The target is coenzyme PQQ synthesis protein D from Pelotomaculum.

Target sequence: MKPDSRYALRAGTRFRHEDFGGIVYQRDADRLHIIRSRLAVRLLTLAGTGTVNEIAAGLAAGSSNEKAVRDRVLEALCRLEELGIIYEIQHLDNAAEGAGMPDLADHRQV

Starting nanobody, numbered sequentially along its chain: QVQLVESGGGLVQVGGSLRLSCVVSGSTFSPAIIGWYRQAPGKRREMVADINGRGNTMYAGSVKGRFTISRDNAKKTSYLQMNNVKPEDTGVYYCRLENGKVYWGQGTQVTVSS

Predicted structure:
Amino acid sequence: MKPDSRYALRAGTRFRHEDFGGIVYQRDADRLHIIRSRLAVRLLTLAGTGTVNEIAAGLAAGSSNEKAVRDRVLEALCRLEELGIIYEIQHLDNAAEGAGMPDLADHRQV
Amino acid sequence: QVQLVESGGGLVQVGGSLRLSCVVSGSTFSPAIIGWYRQAPGKRREMVADINGRGNTMYAGSVKGRFTISRDNAKKTSYLQMNNVKPEDTGVYYCRLENGKVYWGQGTQVTVSS
């Protein structure tokens, strides 16, 4: 996933926070995922709030090893993408095609 | 003006093979999720398969091992290879694109006959 891209939850994806991380359900695929990483579930909450780089920078802010935090964020996003939970949001190459917001984060449920 | 055009549907004998195609226009294709759904009469539309921009695939349990989804990013096209088809595979097959929004094709009929 490119650092200057954004990401979204796949439509019909619901998730819930748990002490161990969270539970993700995808109705269309009839798939349930148990996510044992609080960072990964935090990244689902942050979907659509910024680019990958901006989100990683915000989470790494003030850490003693910002590169290590950024690497963990990128790795978690890659795993979520492999599971089909998130995807990279389209670049807007043409103003006519981008007339509305392509990512309506309102599809998420907690 | 995103358009999805399915083709390749028709009549196929039980145990036979069929290849569906979906050509996408008016959208950036490479990062999008593209997939196939189907609907039999009197049933809900169900997911068959999809493939993301990295090539990761997901299949319904009922088609796993028999169907293969693929994509050609240069042609903005998705393919569904249907092998060893069964009567329960009969239905209208819809192409679905998710790229910020969800877009549907008009569907192509697949009929499995004995």
């Amino acid at each position: 996933m490119k650092p200057d891209s954004r990401y979204a939850l796949r439509a019909g994806t619901r998730f819930r926070h748990e002490d161990f991380g969270g539970i993700v359900y995808q109705r269309d695929a009839d798939r349930l995922h148990i996510i044992r990483s609080r960072l990964a579930v935090r990244l689902l909450t942050l979907a659509g709030t910024g680019t990958v780089n901006e989100i990683a920078a915000g989470l790494a802010a003030g850490s003693s090893n910002e590169k290590a935090v950024r690497d963990r964020v990128l790795e978690a996003l890659c795993r979520l993408e492999e599971l089909g939970i998130i995807y990279e949001i389209q670049h807007l190459d043409n103003a006519a095609e981008g007339a509305g917001m392509p990512d309506l984060a309102d599809h998420r449920q907690v | 003006q995103v358009q999805l055009v399915e083709s390749g549907g028709g009549l196929v004998q039980v145990g036979g093979s069929l290849r569906l195609s979906c050509v996408v226009s008016g959208s950036t294709f490479s990062p999008a999720i593209i997939g196939w759904y189907r609907q039999a009469p009197g049933k809900r539309r169900e997911m068959v398969a999809d493939i993301n921009g990295r090539g990761n695939t997901m299949y319904a349990g009922s088609v796993k091992g028999r169907f293969t989804i693929s994509r050609d990013n240069a042609k903005k096209t998705s393919y569904l290879q249907m092998n060893n088809v069964k009567p329960e595979d009969t239905g209208v097959y819809y192409c679905r694109l998710e790229n910020g929004k969800v877009y549907w094709g008009q569907g192509t009929q697949v009929t499995v006959s004995s």

Every structure and binding effect here, however plausible, is computed rather than measured.

Does combining Arg96Glu, Asn99Asp and Lys101Ile in the binder's CDR3 damage the interface?

Prediction: Yes, binding likely suffers badly. Arg96 originally forms a salt bridge with target Asp28, Asn99 hydrogen-bonds to target Gln90, and Lys101 has no regular partner. The candidate cannot be placed reliably on the target. Glu96 may repel Asp28, but the three swaps cannot be judged separately.

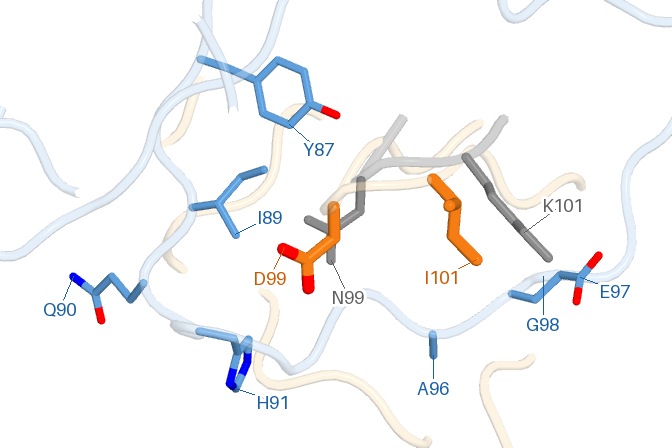
Asn99Asp and Lys101Ile, with old side chains gray and new ones orange, near target Tyr87, Ile89 and Gln90 in blue. Throughout, dashed lines are the polar contacts of just the one model drawn; the text goes by what most predictions agree on, which may be fewer bonds.

What happens to binding when the starting nanobody carries Arg54Ile and Val102Tyr?

Prediction: Binding probably deteriorates sharply. Arg54 in CDR2 pairs with target Glu81, while Val102 in CDR3 only grazes target Ala11. No dependable complex emerges, perhaps because isoleucine cannot form that salt bridge or because tyrosine needs more room.

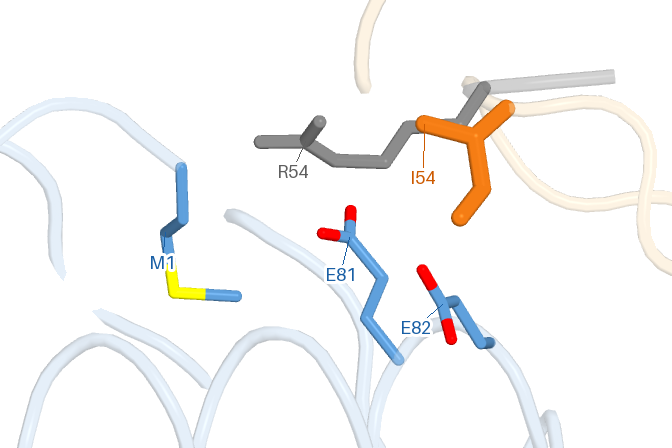
Arg54Ile beside target Met1, Glu81 and Glu82.

Is Glu98Met affinity-enhancing, affinity-reducing or neutral?

Prediction: Strongly affinity-reducing. Glu98 in CDR3 nestles against target Arg10, Ala11 and Tyr87, hydrogen-bonding to the Ala11 backbone and to Tyr87. Methionine offers similar reach without the carboxylate, and the candidate's placement becomes uncertain. This suggests that the site needs polar contacts as well as bulk.

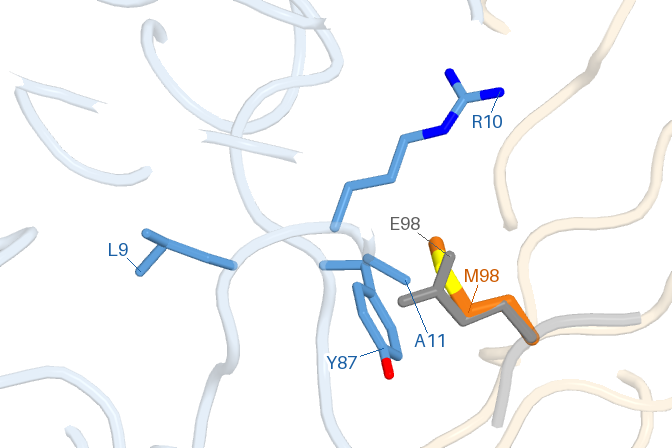
Glu98Met laid onto the earlier pose, with target Arg10, Ala11 and Tyr87.

Would Gly26Ser, Asp50His and Gly100Leu together harm the interface?

Prediction: Yes, binding likely suffers greatly. Beforehand, Gly26 in CDR1 makes no lasting contact, Asp50 in CDR2 forms a salt bridge with target Arg10, and the backbone of Gly100 in CDR3 hydrogen-bonds to target Tyr87. Losing the negative charge facing Arg10 is a plausible cause, though there is no trustworthy structure to check.

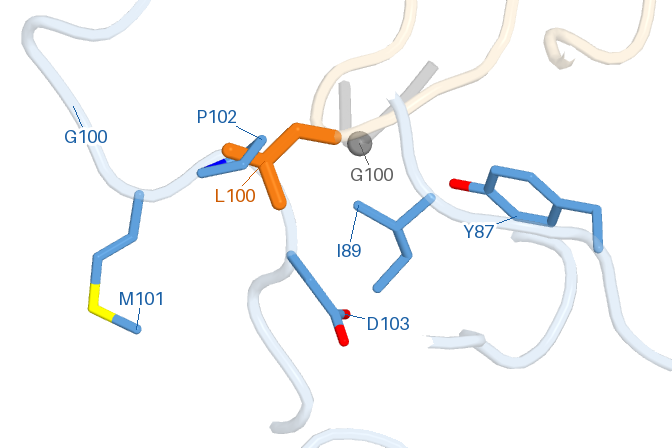
Gly100Leu overlaid on the earlier pose, near target Tyr87 and Ile89.

How does binding respond to Pro31Lys and Met58Asn?

Prediction: Binding probably improves, making this the best design so far. In CDR1, Pro31 merely brushes the target, whereas Lys31 forms a salt bridge with target Glu88, despite the nearby positive charge of target Lys2. In CDR2, Asn58 keeps methionine's packing against target Arg31 and adds hydrogen bonds to that residue and to the backbone of target Glu82.

The binder also shifts: its Glu98 gains a salt bridge with target Arg10 and its Arg96 settles against target Asp28, while its Thr28 leaves target Gln90. Either swap could supply the benefit, and both are carried forward.

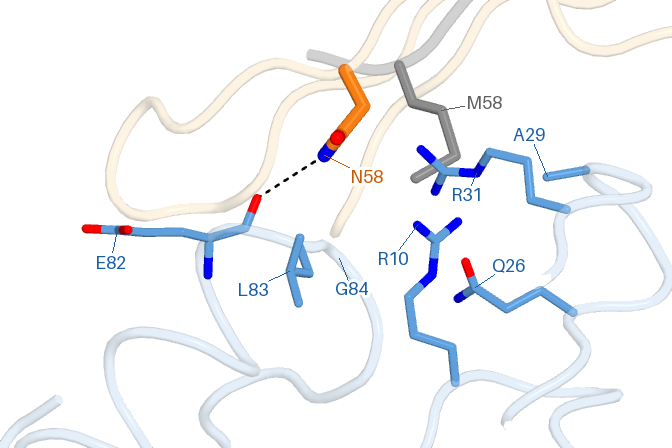
Met58Asn with target Arg31, Glu82, Leu83 and Gly84.

How would you classify the effect of Asp50Lys plus Arg96Asp on affinity?

Prediction: Strongly affinity-reducing. Asp50 pairs with target Arg10 and Arg96 with target Asp28, and these swaps reverse both binder charges. The candidate finds no convincing fit, as might be expected if two attractions turn into repulsions.

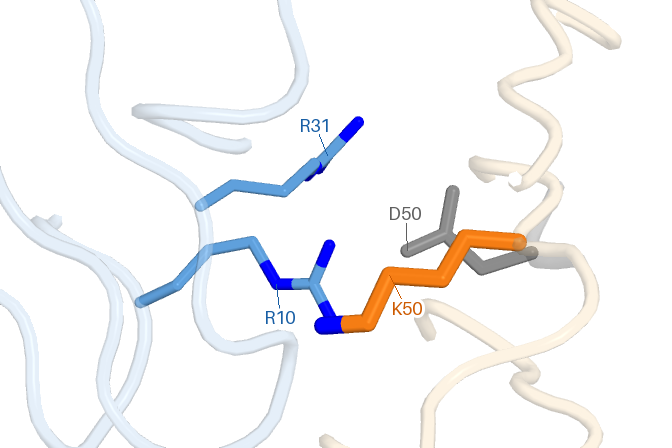
Asp50Lys superimposed on the earlier pose, with target Arg10 and Arg31.

Can you tell whether Asn56Gly damages the interface?

Prediction: Yes, binding likely suffers severely. Asn56 in CDR2 rests against target Glu82, a contact that glycine loses. The binder moves, also giving up the salt bridge to target Glu88 and hydrogen bonds to target Glu81 and Tyr87. Such scattered losses suggest that asparagine helps seat the binder, or that glycine makes the loop too flexible.

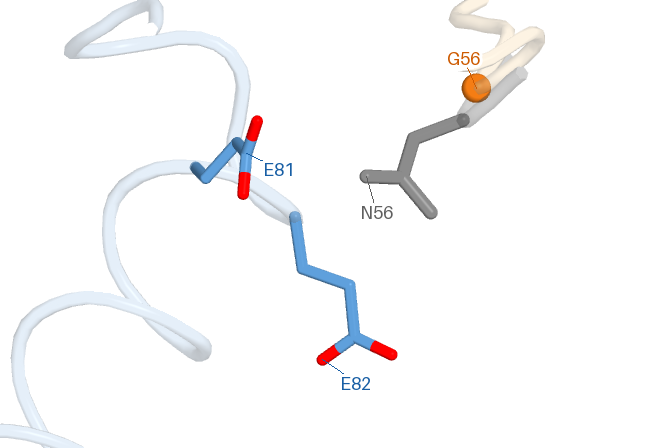
Asn56Gly beside target Glu81 and Glu82.

What happens to binding when the binder carries Glu98Asp?

Prediction: Binding probably deteriorates steeply. In the best design so far, Glu98 lies against target Tyr87 while reaching both target Arg10 and the backbone of target Ala11. Aspartate keeps the charge but is one carbon shorter, and no reliable arrangement results. Together with the methionine result, this implies that both length and chemistry matter.

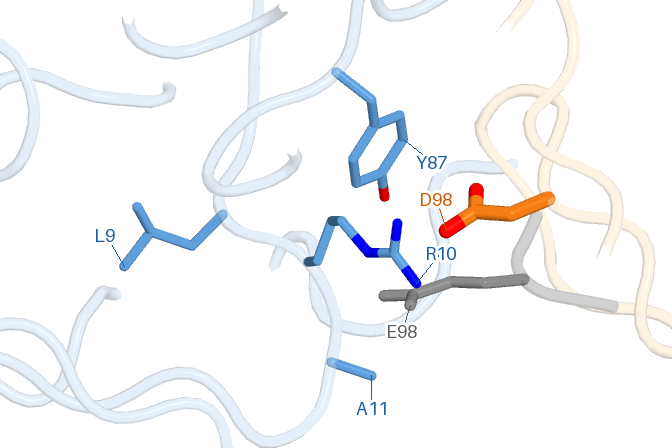
Glu98Asp among target Leu9, Arg10, Ala11 and Tyr87.

Is Gly100Leu on its own enhancing, reducing or neutral for affinity?

Prediction: Affinity-enhancing, and the swap is kept. As the binder repositions, Leu100 preserves the backbone hydrogen bond to target Tyr87 and adds packing against target Ile89, a hydrophobic contact that plausibly explains the gain. The earlier setback involving this swap therefore more likely comes from Asp50His or Gly26Ser, although the surrounding design now differs.

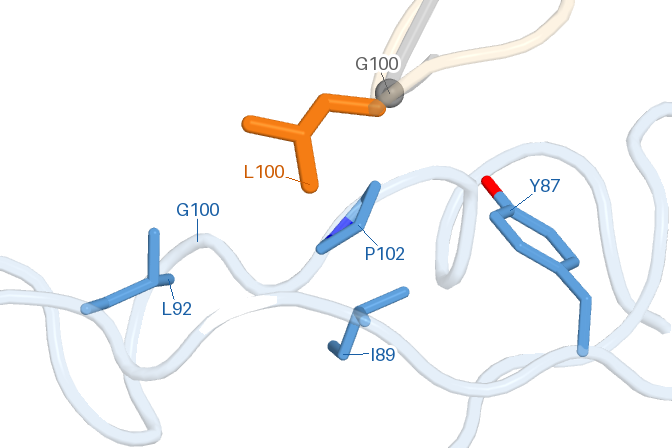
Gly100Leu near target Tyr87, Ile89 and Leu92.

Do Ile33Trp, Asn52Lys and Leu100Val together weaken the interface?

Prediction: Yes, binding likely suffers heavily. Before the swaps, Ile33 in CDR1 sits against target Arg10 and Tyr87, Asn52 in CDR2 hydrogen-bonds to the backbone of target Glu81, and Leu100 meets target Ile89. Tryptophan might crowd its site, lysine might forfeit the hydrogen bond, and valine might fall short. The modelled complex is too uncertain to distinguish these possibilities.

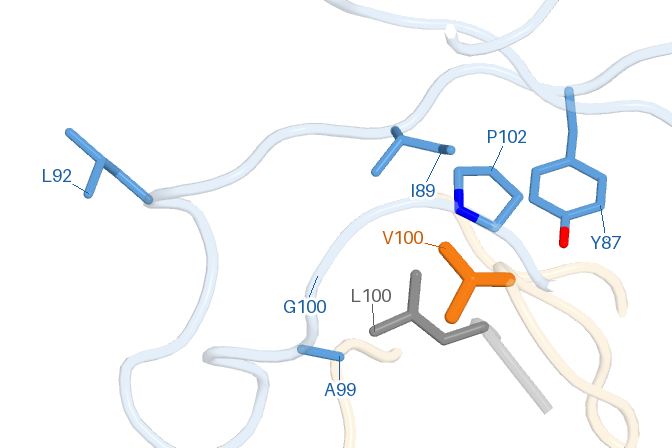
Leu100Val with target Tyr87, Ile89 and Leu92.

What becomes of binding with Ser30Gly, Lys31Arg and Asn58Ile?

Prediction: Binding probably improves, and all three swaps join the best design so far. Binder Arg31 retains the salt bridge with target Glu88 and adds packing against it and target Ile89. Position 30 has no consistent partner either way. Ile58 surrenders the hydrogen bond to target Arg31 and only skims the surface.

In the adjusted pose, binder Asn56 gains a hydrogen bond to the backbone of target Glu82, while target Glu81 loses its hydrogen bond from binder Asn52 and its packing with binder Arg54. These mixed changes do not clearly explain the gain.

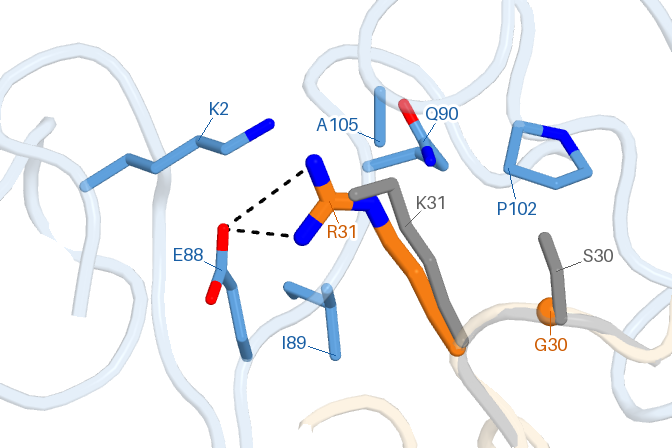
Lys31Arg and Ser30Gly near target Lys2, Glu88 and Ile89, with the old binder laid onto the new pose.

How would you classify the reversal Arg31Lys in the binder?

Prediction: Roughly neutral, so arginine stays. Lysine also forms the salt bridge with target Glu88, and it leans on target Ile89 and Gln90 where arginine leans on Glu88 and Ile89. Either positive side chain seems to serve, hinting that the preceding gain owes something to position 30 or 58.

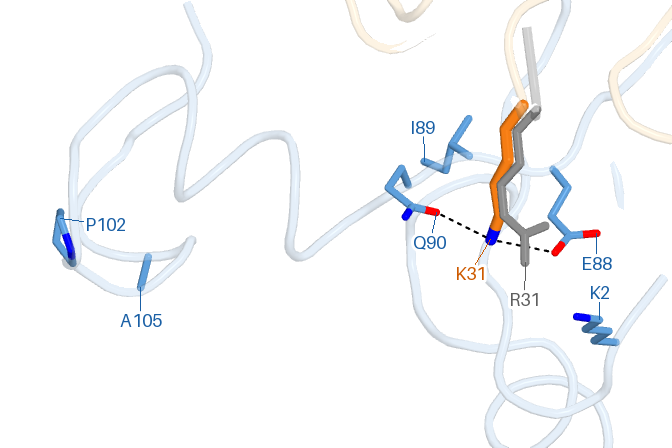
Arg31Lys beside target Glu88, Ile89 and Gln90.

Does Ile33Tyr damage the interface?

Prediction: No, binding likely holds about level. Tyrosine lies against target Arg10 and Tyr87 as isoleucine does, with some movement of the binder. The site apparently accepts an aromatic ring without rewarding it, and Ile33 is retained.

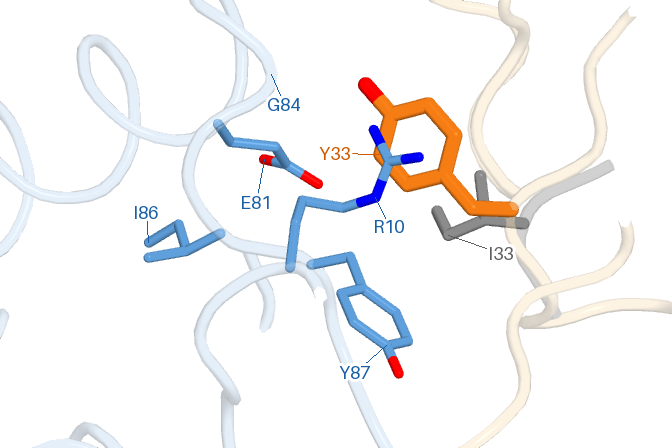
Ile33Tyr with target Arg10, Gly84 and Tyr87.

How does binding fare with Arg54Ser, Glu98Leu and Asn99Ser?

Prediction: Binding probably deteriorates drastically. The candidate removes the charges that pair with target Glu81 and Arg10, replaces Asn99, now only lightly touching target Tyr87, and yields no credible complex. Glu98Leu is a natural suspect given that position's sensitivity, but the other swaps may contribute.

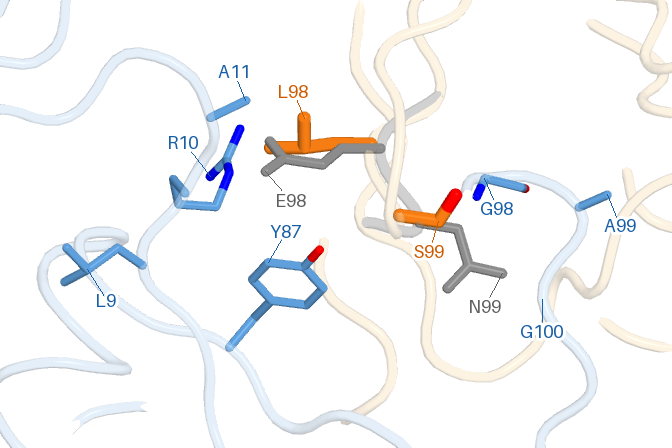
Glu98Leu and Asn99Ser laid onto the earlier pose, near target Arg10, Ala11 and Tyr87.

Is Tyr59Trp with Tyr103Leu affinity-enhancing, affinity-reducing or neutral?

Prediction: Affinity-reducing. Either aromatic residue at position 59 in CDR2 makes only glancing contact with target Arg31, and neither residue at 103 in CDR3 engages the target consistently. The binder shifts, but the contacts leave the decline unexplained.

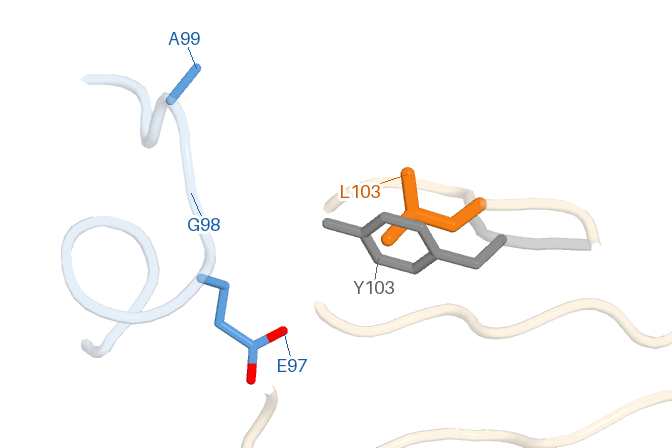
Tyr103Leu with target Glu97, Gly98 and Ala99.

Would Gly26Gln, Arg54Met and Ile58Val together hurt the interface?

Prediction: Yes, binding likely suffers greatly. Met54 rests against target Glu81 and Glu82 but cannot keep arginine's salt bridge. Val58 makes firmer contact with target Arg31, and position 26 remains unengaged. As the pose changes, binder Glu98 gains a hydrogen bond to target Tyr87 and binder Arg31 loses its packing against target Ile89. The new contacts may fail to repay the lost charge pair, though no swap is tested alone.

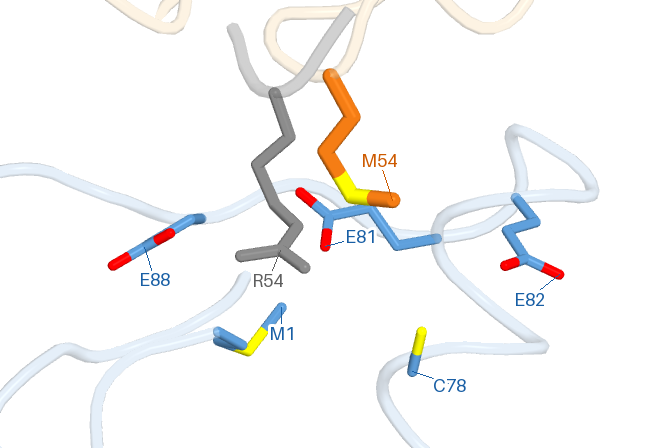
Arg54Met near target Cys78, Glu81 and Glu82.

The best design overall carries Ser30Gly, Pro31Arg, Met58Ile and Gly100Leu. It has a confidently modelled interface and is predicted to bind far better than the starting nanobody.

Final sequence: QVQLVESGGGLVQVGGSLRLSCVVSGSTFGRAIIGWYRQAPGKRREMVADINGRGNTIYAGSVKGRFTISRDNAKKTSYLQMNNVKPEDTGVYYCRLENLKVYWGQGTQVTVSS

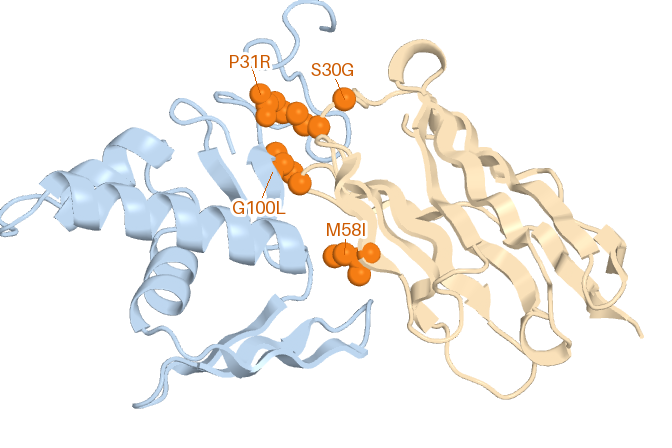
The whole final complex, with the target pale blue, the binder pale orange and the side chains that differ from the start as orange spheres.

For this target, the predictions favor a binder that matches its surface charges. The clearest requirement is glutamate at binder position 98, reaching target Arg10 and the Ala11 backbone. They also favor arginine or lysine at 31 for target Glu88, and keeping binder Asp50, Arg54 and Arg96 opposite target Arg10, Glu81 and Asp28 respectively, although the evidence for those three comes only from combined swaps.

Around these charges, the predictions favor binder Asn56 beside target Glu82, Leu100 against target Ile89, and isoleucine or tyrosine at 33 against target Arg10 and Tyr87. They argue against shortening or neutralizing Glu98, reducing Asn56 to glycine, and reversing a paired charge or trading it for hydrophobic bulk.